Engineer: The target is a tail assembly chaperone from an unclassified Otagovirus, possibly just one domain of it: MIQQKEVTIKDTSYTITHFNGMVGLKLGKQLVKVLGPSFAAASQGNVVEALETLFENLDDNSEALIIALVSGATKGNMAINFNTEFAGEYDKLFLLVKEIVEFNYGSVFSDARFRRPVNGPQPSNAEPQVEAHRHPRLRKVEDGYSQDWEIFRIVTSELRGLPTYIELQTTCNVEDIYNILELLDAKYEMDDVARIQNQQANNNS

The starting minibinder is: LREFLRRARRLARRILEENEDALGFDDIFDDEELERLYEDFNDVVDDYEDDDDDDDIKEILKFFYKLIFAPVLHILRRLRRRR

Structure prediction before any mutation:
């Protein structure tokens, strides 16, 4: 559910409001896209290159993303004027961005529910897994329309009790989106296991 | 904005170069290793002393470091879903 929180940064009080789920998902994807090259360096064990790459990406073309993130905060009931609020106080800007990102995405990034344990039992078998191969036309559908694939999955799901398209824009935050996607993933995994078990039963017949 | 980012970048480079041995890790996909990685960097940043130290920049550096590893969770979940 969308919530609010008050923060004080360098003697200025801000009200931070959750992005609605659709806006939060879109901004989260933009944030992940900016971080991708840094993650690639980090995955190779090179944290120095990862941070250097992050600073290069922030320097080049991240102002629009930063402005969009700051739109999640107000001073009282008034929108923040980005240019006058942060001129000469860019530490205040990034401390506020930190609070906004942590409020919206902190649970998704750090919650053990969304991190898969490497030592988990799944899959526990030693058999090579055939990687699920997505048909190329599915990728074209996902990329060829203005709506996010995640929203499409939720709205078109046969599961009952999921939010409507309007509720994803009004009452849901981004954590709600990822919780629902986890539910859909669990359903898919259960159905895939059942499919494999049926194939094994048929092969033994 | 650019001047601030250059200051933060210089501080990060000094911290990382002086503490390279303390910041090693084997597997960013292991949750316990990832938590250790965050704690190690936080400790190194908190312990770093310089006449030009800025506690606000240090907090921002801790935030940026954690952000670098955020895509791990999204990438792993997407790969698993498509199997």
């Amino acid at each position: 559910m969308i919530q609010q929180k008050e923060v004080t940064i360098k003697d200025t009080s801000y009200t931070i409001t959750h992005f609605n789920g659709m806006v939060g998902l879109k901004l989260g994807k933009q944030l992940v896209k900016v971080l991708g090259p840094s993650f690639a360096a980090a995955s190779q064990g090179n944290v120095v290159e990862a941070l250097e790459t992050l600073f290069e990406n922030l320097d080049d073309n991240s102002e629009a993303l930063i402005i969009a993130l700051v739109s999640g905060a107000t001073k009282g009931n008034m929108a923040i004027n980005f240019n006058t609020e942060f001129a000469g106080e860019y530490d205040k800007l990034f401390l506020l961005v930190k609070e906004i990102v942590e409020f919206n995405y902190g649970s998704v990034f750090s919650d053990a529910r969304f991190r898969r344990p490497v030592n988990g039992p799944q899959p526990s078998n030693a058999e090579p897994q055939v990687e699920a191969h997505r048909h190329p036309r599915l990728r074209k559908v996902e990329d060829g329309y203005s709506q996010d694939w995640e929203i499409f999955r939720i709205v078109t799901s046969e599961l009952r009790g999921l939010p409507t398209y309007i509720e994803l824009q009004t009452t849901c935050n981004v954590e709600d989106i990822y919780n629902i996607l986890e539910l859909l993933d669990a359903k898919y995994e259960m159905d895939d296991v059942a499919r494999i078990q049926n194939q094994q039963a048929n092969n033994n017949s | 904005l650019r001047e601030f980012l250059r200051r933060a970048r210089r501080l990060a480079r000094r911290i990382l170069e002086e503490n390279e041995d303390a910041l090693g890790f084997d597997d960013i996909f292991d949750d316990e290793e990832l938590e250790r990685l965050y704690e190690d960097f936080n400790d190194v940043v908190d312990d770093y002393e310089d006449d030009d130290d800025d506690d606000d920049i240090k907090e921002i550096l801790k935030f940026f470091y954690k952000l670098i590893f955020a895509p791990v969770l999204h990438i792993l979940r997407r790969l698993r879903r498509r199997r």

Analyst: All structures and binding outcomes here are computational predictions, not assay measurements.

Engineer: Tell me whether Phe63Gln/Ala70Met in the binder affects binding.

Analyst: It seems to: predicted binding weakens sharply. In the starting design, Phe63 lies against the target's Lys98 and Val101, and Ala70 against its Phe109. The mutant cannot be placed reliably. Glutamine may cover that greasy surface poorly, or methionine may crowd a tight spot.

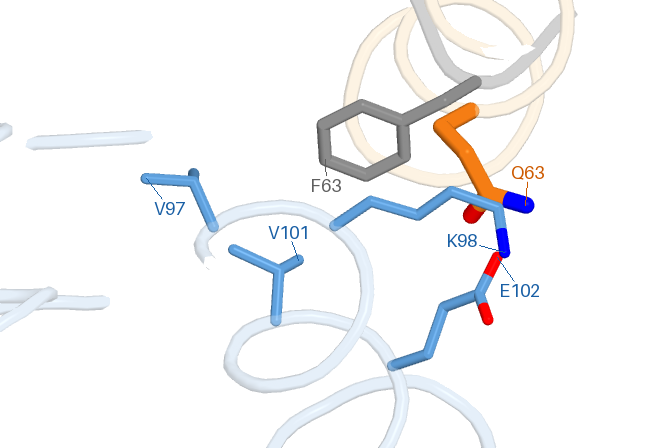
Phe63Gln overlaid on the starting pose near Lys98 and Val101, with the old side chain gray, the new one orange and target residues blue. Throughout, dashed lines are the polar contacts of just the one model drawn; the description keeps to bonds found in a majority of the models.

Engineer: Would Phe4Trp/Phe29Ala lose grip on the target?

Analyst: No, its predicted grip tightens, and it becomes the baseline. Trp4 meets the same target residues as phenylalanine, Tyr90, Asp91 and Phe94, and its broader ring may cover them better. Ala29 gives up the target's Phe39. Neither substitution can be credited alone.

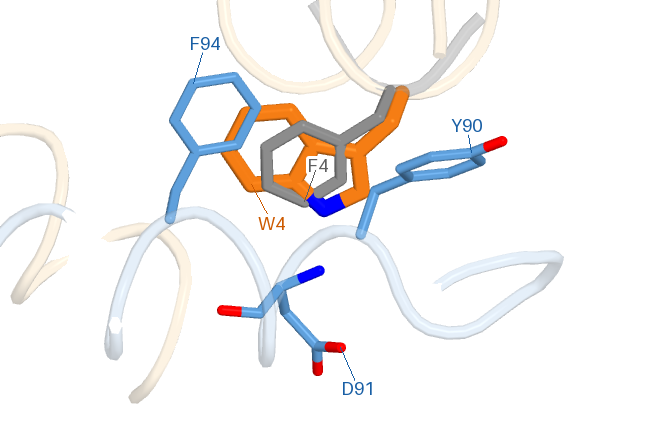
Phe4Trp beside the target's Tyr90, Asp91 and Phe94.

Engineer: What is the expected outcome of Tyr65Phe/Pro71Gly/Leu79Arg?

Analyst: Probably improved binding in the predictions, so all three carry forward. Phe65 stays on the target's Val47. Position 71 leaves the target's Phe109 and Arg115 and only grazes Phe39, while position 79 leaves Tyr178 and Leu181 and brushes Ser43. The pose shifts: binder Lys66 gains a salt bridge to target Glu102, and binder Val72 reaches Ala42 and Ser43. Removing a proline from this helix may let it settle differently.

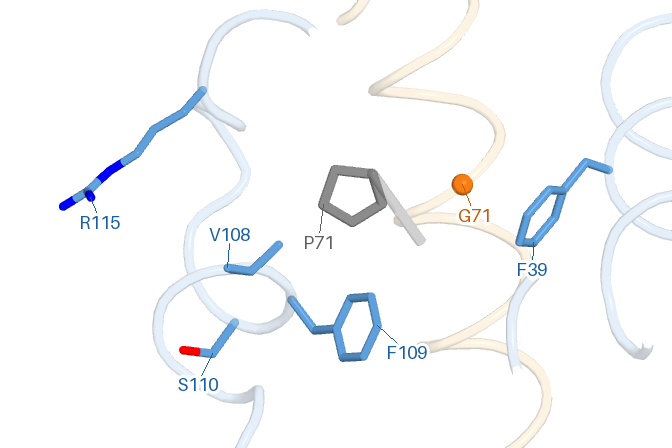
Pro71Gly with the target's Phe39, Phe109 and Arg115.

Engineer: Relative to the baseline, would Leu16Arg/Phe63Gln be expected to raise or lower binding?

Analyst: It is predicted to lower it greatly, with no dependable binding arrangement emerging. Leu16 normally touches the target's Val48, an unpromising partner for a charge. Glutamine again replaces the ring over the target's Lys98 and Val101, which suggests, without proving, that position 63 needs hydrophobic bulk.

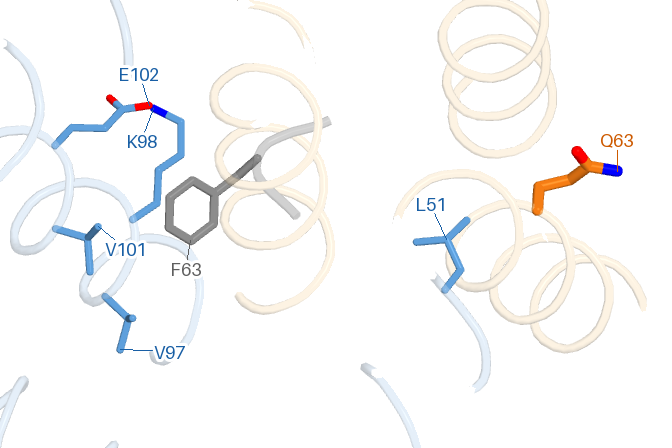
Phe63Gln overlaid on the baseline pose near the target's Lys98 and Val101.

Engineer: Sort Ile60Lys/Ile68Gln by prediction: stronger binder, weaker binder or no change.

Analyst: A much weaker binder, as modelled. Ile60 sits against the target's Asp91, Phe94 and Leu95, and Ile68 against Ser38, Ala50 and Leu54. The mutant's placement is too uncertain to read contacts from, but burying polar groups in these largely nonpolar sites is plausibly costly.

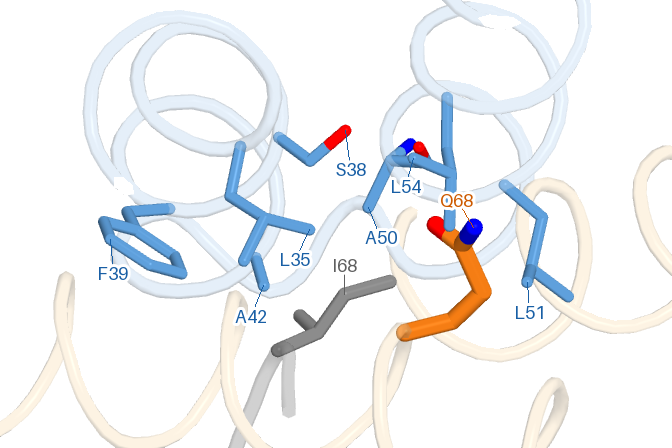
Ile68Gln overlaid on the baseline pose near the target's Ser38, Ala50 and Leu54.

Engineer: Does Arg13Gly/Glu59Ala/Ile75Thr affect binding?

Analyst: It seems to: modelled binding weakens. Arg13's salt bridge to target Glu52 disappears, as do Glu59's bridge to target Lys98 and Ile75's contact with target Phe39. Glycine may also loosen the first helix. A new bridge from binder Arg77 to target Asp111 apparently cannot compensate.

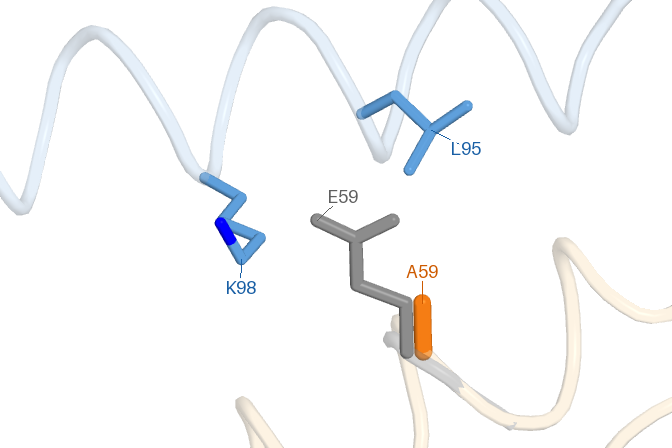
Glu59Ala beside the target's Leu95 and Lys98.

Engineer: Would Asp26Tyr/Phe63Trp lose grip?

Analyst: No, its expected grip is about the same, so the baseline stands. Position 26 only skims the target's Gly45 loop either way. Trp63 keeps the target's Lys98 and Val101, reaches Val97 and hydrogen-bonds to Glu102. Those additions bring no evident gain in this pairing.

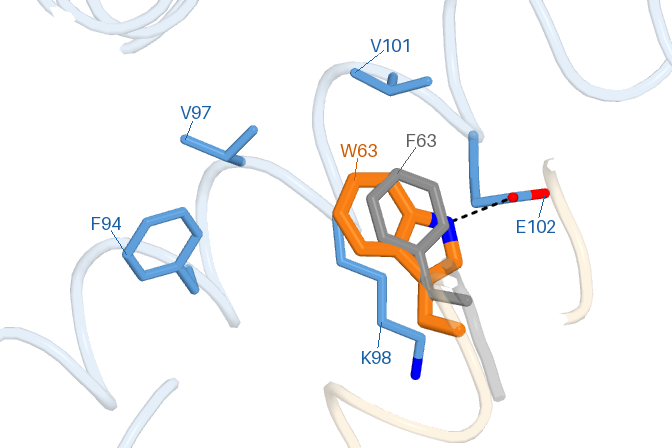
Phe63Trp among the target's Val97, Lys98, Val101 and Glu102.

Engineer: What should I expect from Asp27Glu/Glu59Thr?

Analyst: Predicted binding is probably unchanged, and neither is kept. Glu27, like the aspartate, makes only glancing contact with the target's Ser43 and Gln44. Thr59 still rests on the target's Leu95 and Lys98 but loses the salt bridge, so that bridge looks dispensable.

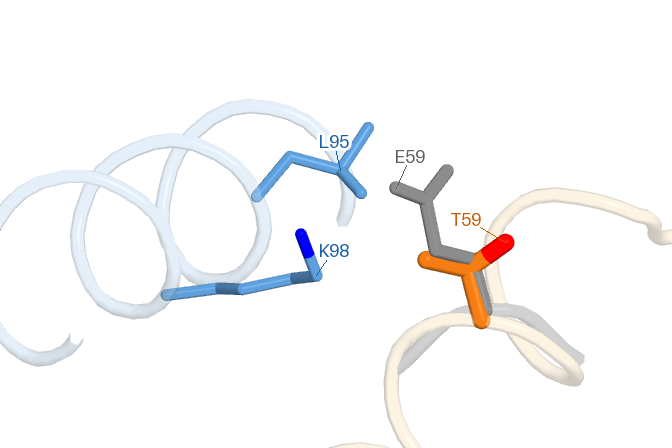
Glu59Thr beside the target's Leu95 and Lys98.

Engineer: Is Ile68Tyr/His74Tyr predicted to raise or lower binding?

Analyst: It is expected to lower it by a lot. Tyr68 keeps the target's Ala50 but trades Ser38 and Leu54 for Pro37, as though the ring cannot fit the isoleucine's site. Position 74 moves from the target's Phe114 and Pro117 to Arg116 and Pro117. Binder Val72 also loses target Phe39.

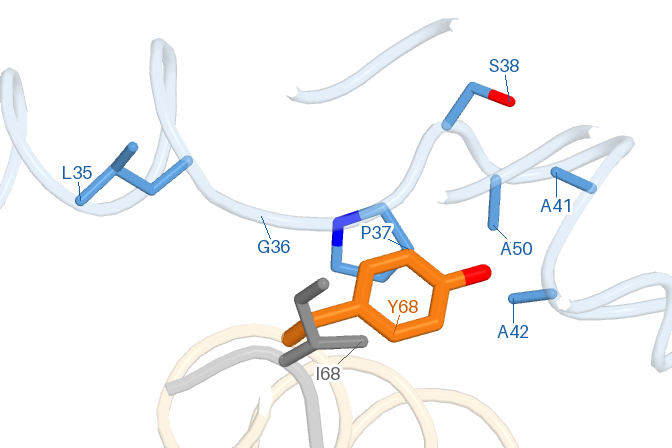
Ile68Tyr near the target's Pro37, Ser38 and Ala50.

Engineer: Which bin for Ala8Tyr/Ile68Leu: stronger, weaker or no change?

Analyst: Predicted to be far weaker. Tyr8 touches the target's Phe55, as alanine does. Leu68 keeps the target's Ser38 and Leu54 but exchanges Ala50 for Phe39 and Leu51. Meanwhile binder Leu61 loses Phe55 and Val72 loses Phe39. Tyrosine's bulk may wedge the surfaces apart, or leucine's different branching may fit poorly.

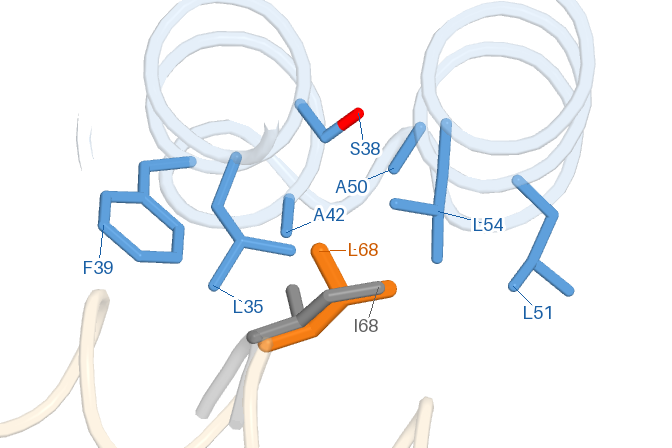
Ile68Leu among the target's Ser38, Phe39, Leu51 and Leu54.

Engineer: Tell me whether His74Arg/Arg78Ala affects binding.

Analyst: It doesn't appear to in the predictions, and the baseline remains. His74 touches the target's Phe114 and Pro117, and Arg78 touches Pro117. Neither replacement holds a lasting contact, so this edge of the interface seems to contribute little.

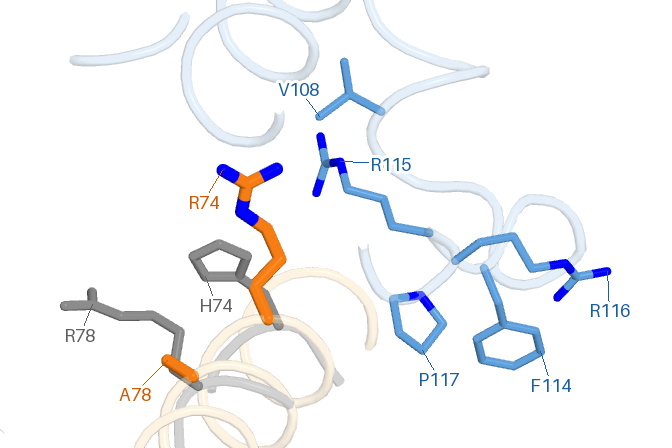
His74Arg/Arg78Ala near the target's Phe114 and Pro117.

Engineer: Would Trp4Phe/Leu16Ala lose grip?

Analyst: Yes, its modelled grip loosens. Position 4 still meets the target's Tyr90, Asp91 and Phe94, and position 16 still meets Val48, so the partners alone don't explain it. Both side chains shrink and presumably bury less surface. That fits a benefit from Trp4 without isolating it.

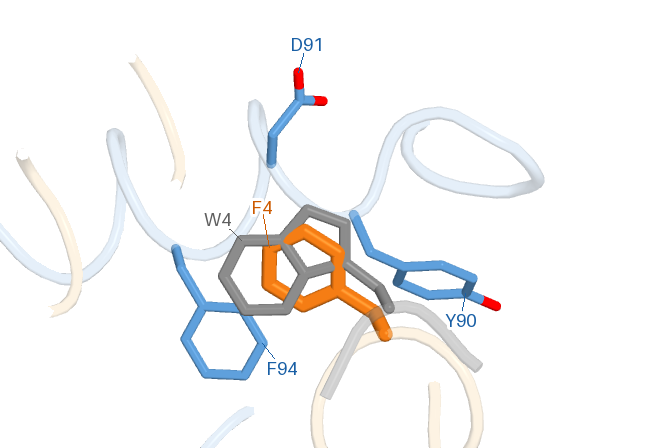
Trp4Phe beside the target's Tyr90, Asp91 and Phe94.

Engineer: What is the expected outcome of Ile60Glu/Arg77Lys?

Analyst: Greatly diminished binding is predicted, with no trustworthy complex. Arg77 lies against the target's Phe114, and lysine at least preserves its charge. Glu60 is the likelier cause, putting an acid by the target's Asp91, Phe94 and Leu95. Mutants with either charge at 60 fare badly, suggesting a need for hydrophobicity.

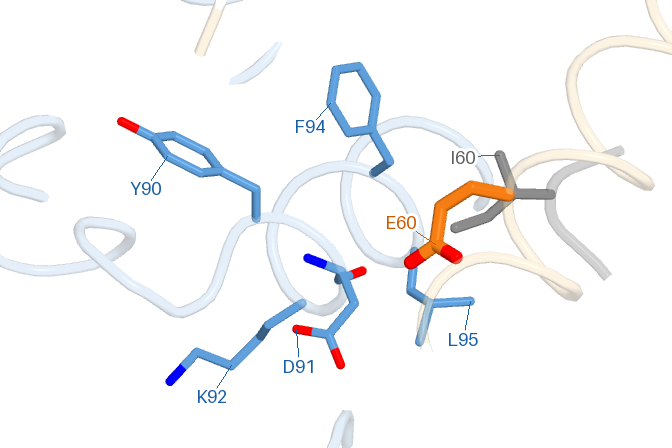
Ile60Glu overlaid on the baseline pose near the target's Asp91, Phe94 and Leu95.

Engineer: Would Ile68Lys/Arg77Glu be expected to raise or lower binding?

Analyst: Lower it steeply, according to the predictions. Lys68 hydrogen-bonds to the target's Ser38 and the backbone of Leu35 and Ala50, but loses Leu54. Position 77 moves from the target's Phe114 to Val32. The pose shifts, and binder Val72 leaves target Phe39 and Ala42. Hydrogen bonds may not repay burying a charge where isoleucine fits snugly.

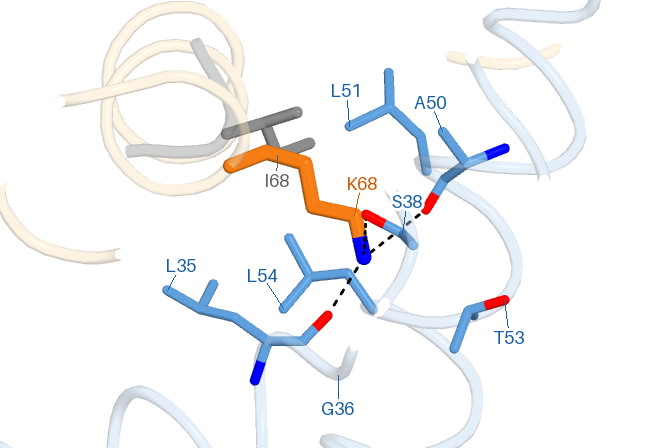
Ile68Lys near the target's Leu35, Ser38 and Ala50.

Engineer: Sort Phe63Trp/Val72Ala: stronger, weaker or no change.

Analyst: A stronger binder, by prediction, and the new baseline. Trp63 again adds the target's Val97 and a hydrogen bond to Glu102. Ala72 keeps the target's Ala42 and Ser43 while releasing Phe39, and binder Ile28 and Leu37 gain target Gln44 and Gly45, respectively. Since Trp63 brings no gain alongside Asp26Tyr, the smaller residue at 72 may allow a closer fit, alone or together with the tryptophan.

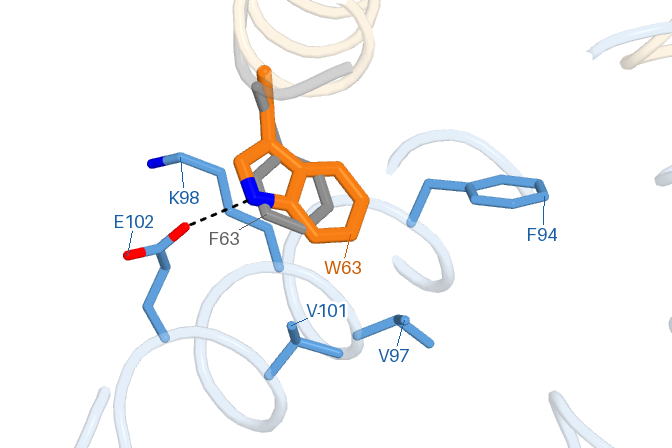
Phe63Trp among the target's Val97, Lys98, Val101 and Glu102.

Engineer: Which design is best overall?

Analyst: That last mutant, predicted to bind far better than the start through a confidently modelled interface. It carries Phe4Trp/Phe29Ala/Phe63Trp/Tyr65Phe/Pro71Gly/Val72Ala/Leu79Arg: LREWLRRARRLARRILEENEDALGFDDIADDEELERLYEDFNDVVDDYEDDDDDDDIKEILKWFFKLIFAGALHILRRRRRRR

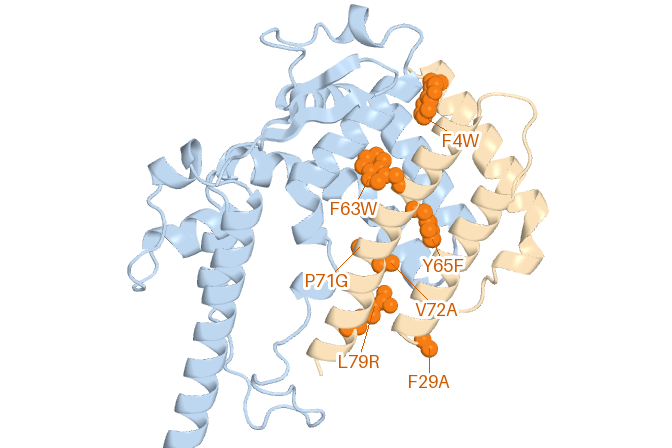
The final complex, with the target pale blue, the binder pale orange and side chains that differ from the start as orange spheres.

Engineer: What does this target want from a binder?

Analyst: The predictions favor a fitted hydrophobic core, mostly from the binder's first and third helices. Ile60 covers the target's Phe94 and Leu95, an aromatic at 63 covers Lys98 and Val101, and Ile68 sits among Ser38, Ala50 and Leu54. Trp4 lies on the target's Tyr90 and Phe94, and Leu16 on Val48. Binder Leu5, Phe64 and Leu67 also line this core, though they are never varied.

The favored design has small residues at 8, 71 and 72, and salt bridges from binder Arg2, Arg9, Arg13 and Lys66 to target Asp59, Glu56, Glu52 and Glu102. Binder positions 26, 27, 59, 74 and 78 look tolerant. The predictions argue against charges at 60, glutamine at 63 and replacing Ile68, even with leucine, though each is seen only alongside another substitution.